The target is an ester cyclase from Microbacteriaceae. The site, approached here by a nanobody, spans a group of helices and the neighbouring loops and strands.

Target sequence: MATEITEGGQATLEARDRMRDTDLPLNERFTDDFTDHDPAEGQPADGSGIAWFWEQFGKSFSDLDRDVIETIATPTKIITVMNLSGTHTGDFMGHAPTGKRFTVRNVQVIGYRDGKASDRWGSTDQVGILQQLGLI

Starting nanobody: EVQLVESGGGLVQPGGSLTLSCAASGFTVSDYFEAWYRQAPGKKRELVAGVKEDGSIFYMDSVKGRFTISRDNAKNSVYLQMNSLRAEDTAVYYCAAEEYGEDISKYWGQGTLVTVSS

Numbering is sequential along each chain and follows no antibody scheme. All structures and outcomes below are computed predictions, unverified by experiment. The starting nanobody is the first running best.

## Mutant 1: K52S, E98A, E102M

Binder K52 in CDR2 hydrogen-bonds to target S62 and T89. In CDR3, E98 hydrogen-bonds to the backbone of target D63, and E102 forms a salt bridge with target R29. Relative to the running best, these changes greatly weaken the predicted association and are dropped. No reliable binding geometry emerges, and the blame cannot be divided among them.

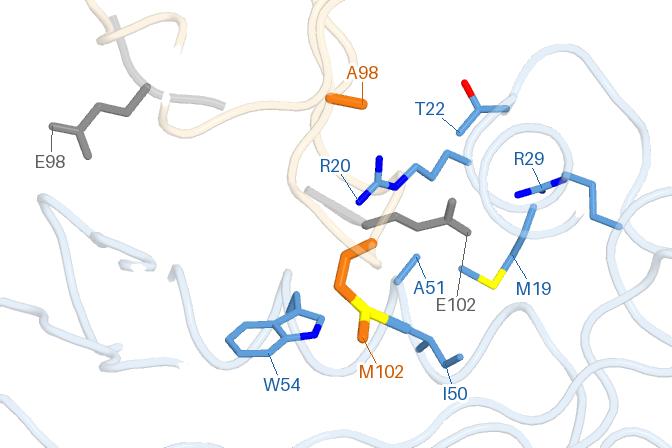
E102M and E98A, with old side chains gray, new ones orange, and target residues including R29, A51 and W54 blue. These views use one predicted model apiece and draw its polar contacts as dashes; the discussion ignores those that don't recur across predictions.

## Mutant 2: K52L, Y100L, D103E

Besides K52, this alters binder Y100, which lies against target G58 and L64 and hydrogen-bonds to the D63 backbone, and binder D103, which grazes target R66. Binding probably deteriorates, so the running best stays. The complex is too uncertain to read, though lost hydrogen bonds are a plausible cause.

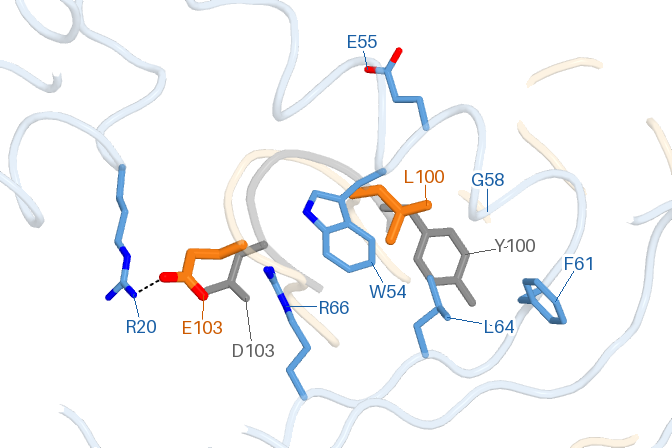
Y100L and D103E with target W54, G58, L64 and R66.

## Mutant 3: D103W

Binder D103, at the fringe of target R66, now changes alone. The result is predicted to be an equally good binder and is not kept. Tryptophan rests on target R20, and binder Y100 picks up target S62, but these contacts apparently bring no net benefit.

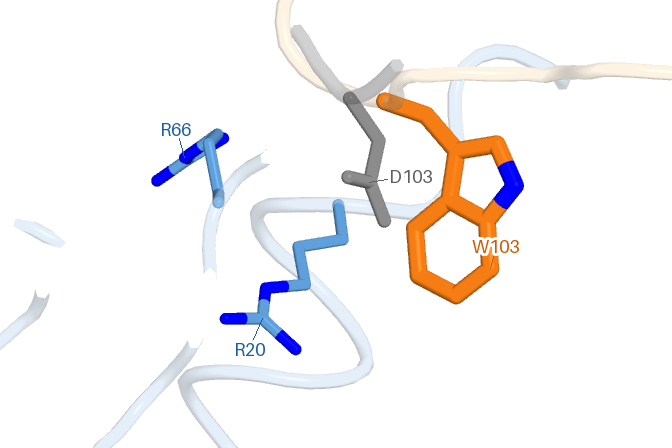
D103W with target R20 and R66.

## Mutant 4: E98Q

Binder E98 hydrogen-bonds to the backbone of target D63 while sitting near its negative side chain. Glutamine keeps the shape without the charge. The change weakens the predicted association and is discarded. With no dependable complex to inspect, one guess is that glutamate accepts the backbone hydrogen bond well enough to outweigh the repulsion.

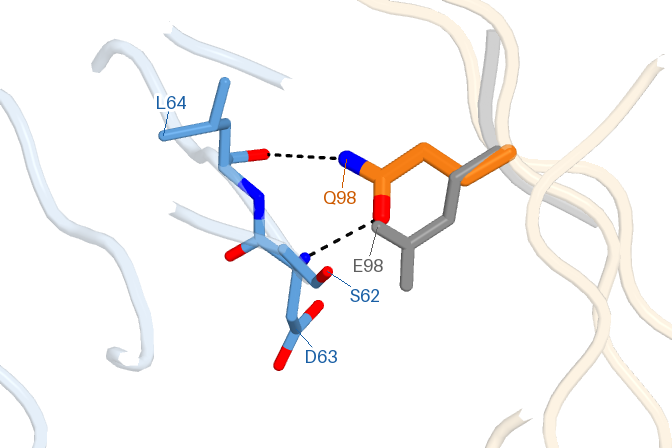
E98Q with target S62, D63 and L64.

## Mutant 5: K52D, E98G, Y100I

All three original binder residues hydrogen-bond to the target loop carrying S62 and D63. For this mutant, binding probably deteriorates sharply, and the running best stands. The nanobody cannot be placed with confidence, perhaps because several polar anchors go at once.

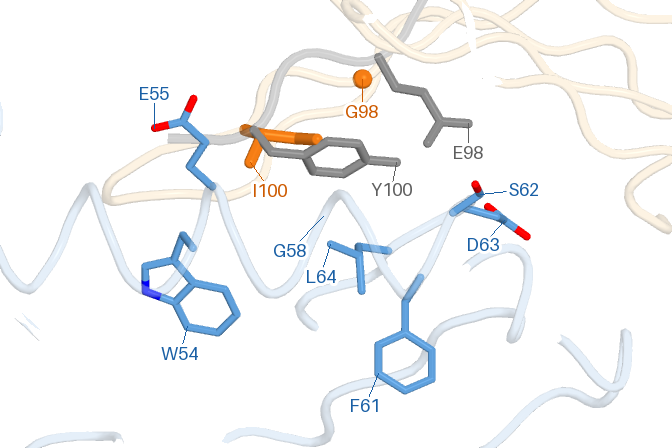
Y100I and E98G with target G58, S62, D63 and L64.

## Mutant 6: F58T

Binder F58 in CDR2 lies against target T89 and G99. Threonine leaves a much weaker predicted binder and is rejected. No trustworthy arrangement emerges, but a small branched side chain probably cannot cover the surface that the ring does.

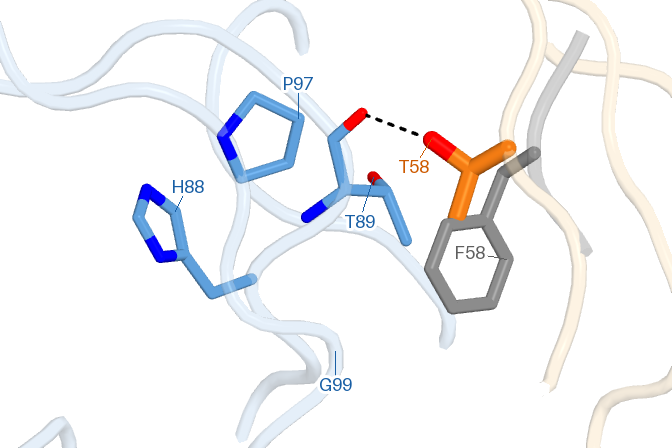
F58T with target H88, T89, P97 and G99.

## Mutant 7: K52L

Binder K52, the hydrogen-bond partner of target S62 and T89, changes on its own. Leucine greatly weakens the predicted association and is not kept. Its contacts cannot be assigned, but the loss suggests that hydrophobic bulk cannot replace hydrogen bonding here. Why mutant 2, which includes this change, suffers less is unexplained.

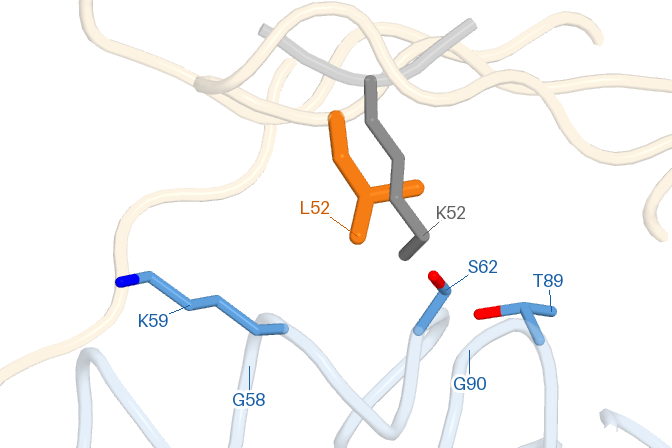
K52L with target K59, S62 and T89.

## Mutant 8: K52H

The same lysine, which also leans on target T89, becomes histidine. Binding probably improves, making this the running best. H52 gives up the bond to target S62, but hydrogen-bonds to both the side chain and backbone of T89 and sits against K59 and T89. A polar ring seems to suit this spot by combining packing with hydrogen bonds that leucine cannot offer.

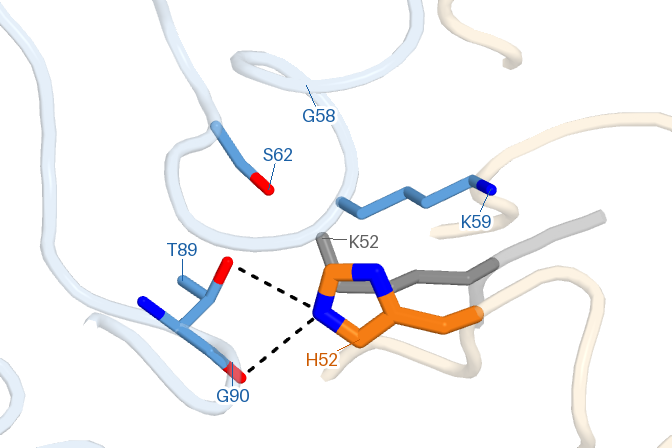
K52H with target K59, S62, T89 and G90.

## Mutant 9: F58Y

This adds a hydroxyl to the binder ring covering target T89 and G99. The modelled result is an equally good binder, so F58 stays. Tyrosine touches the same residues, and binder E102 gains contact with target A51. Taken with F58T, this suggests that the ring matters and the hydroxyl is merely tolerated.

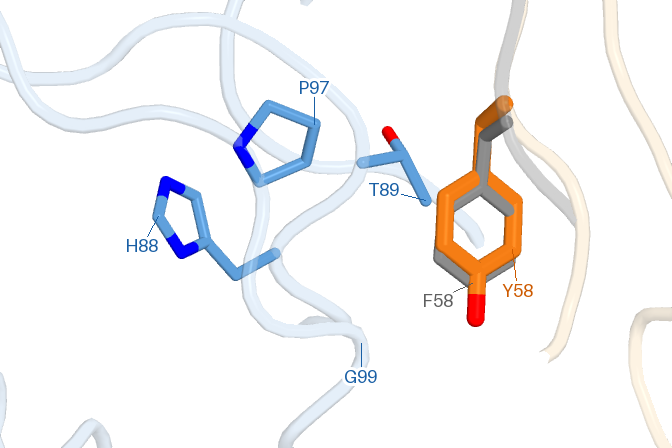
F58Y with target H88, T89, P97 and G99.

## Mutant 10: E102Y

In the running best, binder E102 no longer makes its salt bridge and only skims target M19, R29, F30, A51, W54 and R66. Tyrosine strengthens the predicted association and is carried forward. It nestles among target M19, R20, T22, F30, I50 and A51 and hydrogen-bonds to the G47 backbone, while binder Y100 gains packing against target W54. The likely reason is that the ring fills a largely hydrophobic pocket while its hydroxyl finds a polar partner.

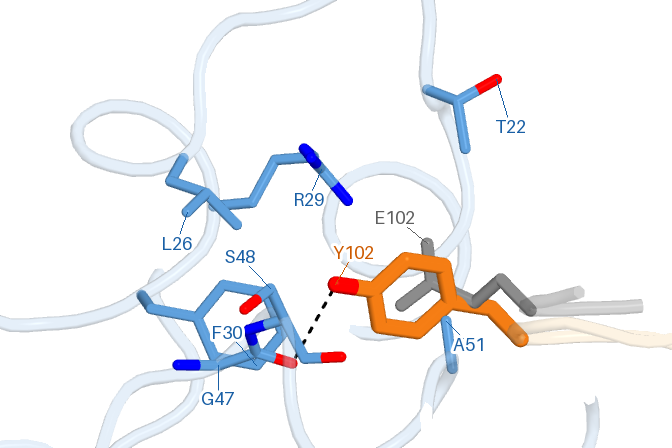
E102Y with target T22, R29, F30, G47 and A51.

## Mutant 11: E34M, I57L, E99R

These binder residues lie in CDR1, CDR2 and CDR3 respectively, and none touches the target consistently. Binding probably improves, and all three changes join the running best. The new side chains make no lasting contact either, so the interface does not explain the gain. Altered loop shape or less negative charge facing an acidic target might contribute, but no single change can be credited.

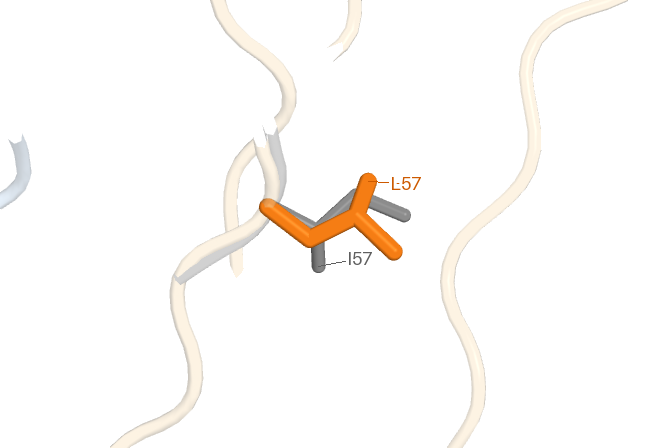
I57L, with no target residue near enough to draw.

## Mutant 12: Y100F, G101S, Y102E

Binder Y100 now hydrogen-bonds to the backbone of target D63 and L64. Binder G101 brushes target A51, W54 and R66, and Y102 occupies its pocket. The changes leave a weaker predicted binder and are dropped.

F100 keeps the ring packing but loses the hydrogen bonds, and S101 makes only glancing contact. E102 pairs with target R29 and contacts A51 and R66, but abandons most of the pocket. Binder Y37 also loses its hydrogen bond to target D63, and H52 its packing against target K59. Given mutant 10, losing Y102 probably explains part of the decline.

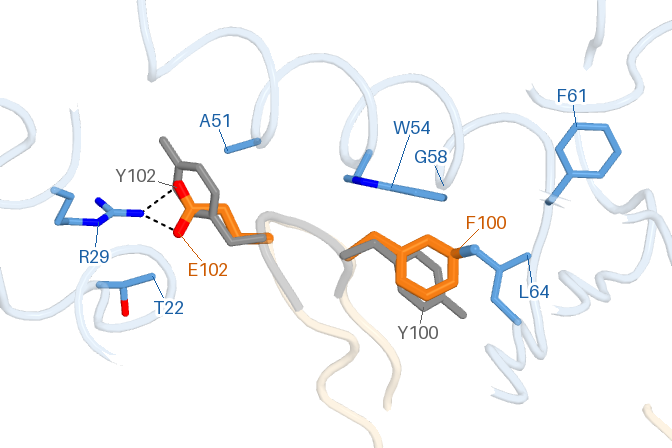
Y102E and Y100F with target R29, A51, W54, G58 and L64.

## Mutant 13: E53P, D103G, K106R

Binder E53 has no stable target contact, D103 grazes target R20 and R66, and K106 forms a salt bridge with target D63. The changes do not appreciably alter the predicted association and are not adopted. R106 trades the salt bridge for a hydrogen bond to the target L64 backbone, P53 and G103 contribute little contact, and binder Y100 gains target S62. The salt bridge seems replaceable, although opposing effects could be cancelling.

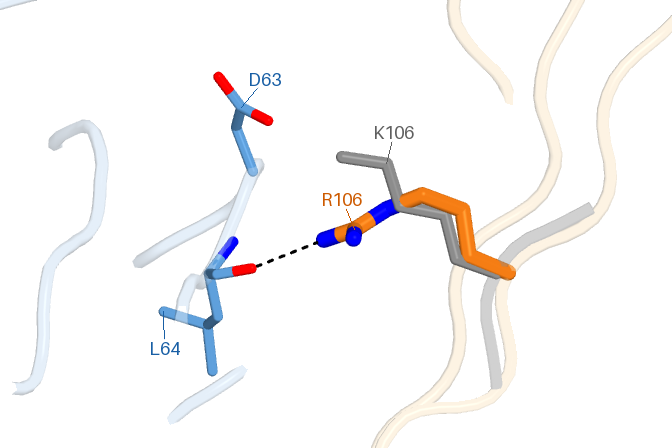
K106R with target D63 and L64.

## Mutant 14: G101Y

Binder G101 sits between two interface tyrosines, in faint contact with target A51, W54 and R66. With tyrosine here, binding probably deteriorates, so glycine stays. Y101 lies against target A51 and E55 and hydrogen-bonds to E55, and binder I104 gains target D65. These added contacts do not explain the loss. Possibly the loop needs glycine's flexibility or small size.

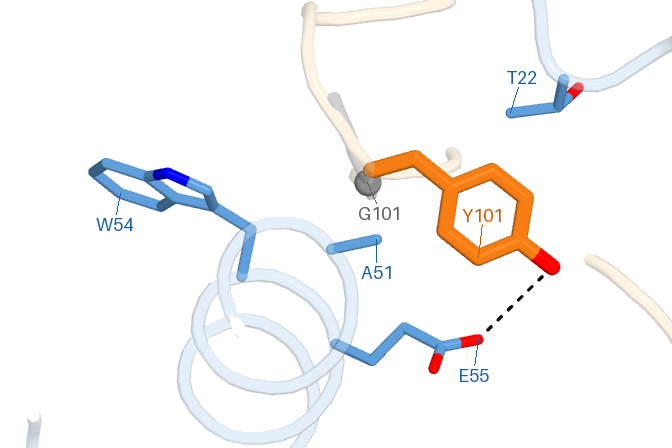
G101Y with target T22, A51, W54 and E55.

## Mutant 15: Y102N

Binder Y102 fills the pocket around target M19, F30 and I50 and bonds to the G47 backbone. Asparagine leaves a weaker predicted binder and is rejected. It retains packing only against target T22, and binder Y37 loses its hydrogen bond to target D63. Like glutamate, it seems too small and polar to fill the pocket.

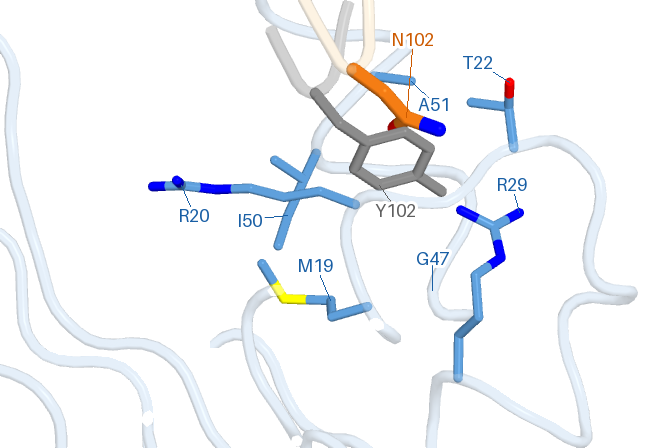
Y102N with target M19, T22, G47, I50 and A51.

## Mutant 16: E98D, Y102R, D103P

Binder E98 bonds to the target D63 backbone, Y102 holds the pocket, and D103 skirts target R20 and R66. Together the changes greatly weaken the predicted association and are discarded. No reliable complex results. A shortened acid, a charge in the pocket and a proline constraining the loop could each contribute.

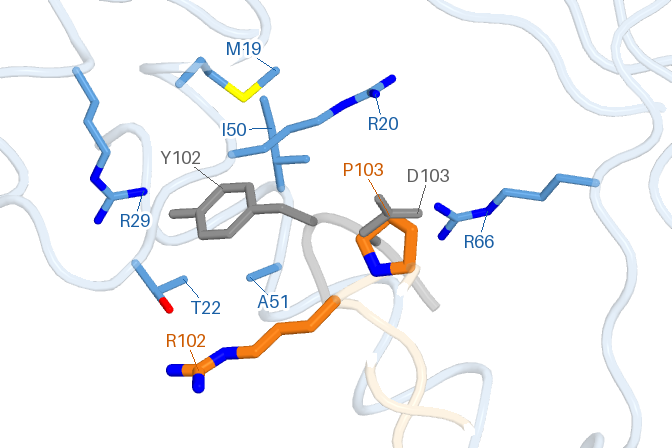
Y102R and D103P, overlaid on the earlier design's pose, with target M19, R20, I50 and R66.

## The overall best

Mutant 11 is the best of the series, carrying E34M, K52H, I57L, E99R and E102Y. Its predicted binding is far better than the start's, and its interface is modelled with confidence.

Final sequence: EVQLVESGGGLVQPGGSLTLSCAASGFTVSDYFMAWYRQAPGKKRELVAGVHEDGSLFYMDSVKGRFTISRDNAKNSVYLQMNSLRAEDTAVYYCAAERYGYDISKYWGQGTLVTVSS

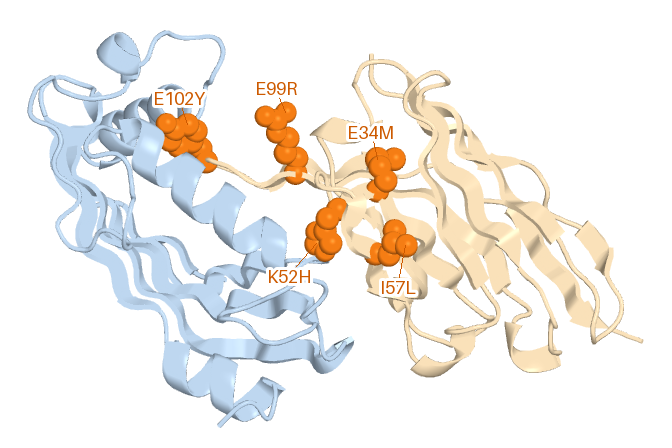
The whole final complex, with the target pale blue, the binder pale orange, and side chains that differ from the start as orange spheres.

## What this target wants

Around target T89, the predictions favor a hydrogen-bonding ring, histidine, at binder position 52 and either phenylalanine or tyrosine at 58. In the pocket among the target helices, they favor tyrosine at 102, combining broad packing with a backbone hydrogen bond.

Along target D63 and L64, they favor keeping binder E98, despite the nearby like charge, and Y100, although it is never changed alone. Binder F33, Y37 and I104 also line the interface but are untested. Positions 103 and 106 look more permissive, and M34, L57 and R99 are supported only as a set.

The predictions argue against leucine at 52, threonine at 58, glutamine at 98, a bulky ring at 101, and smaller polar residues at 102.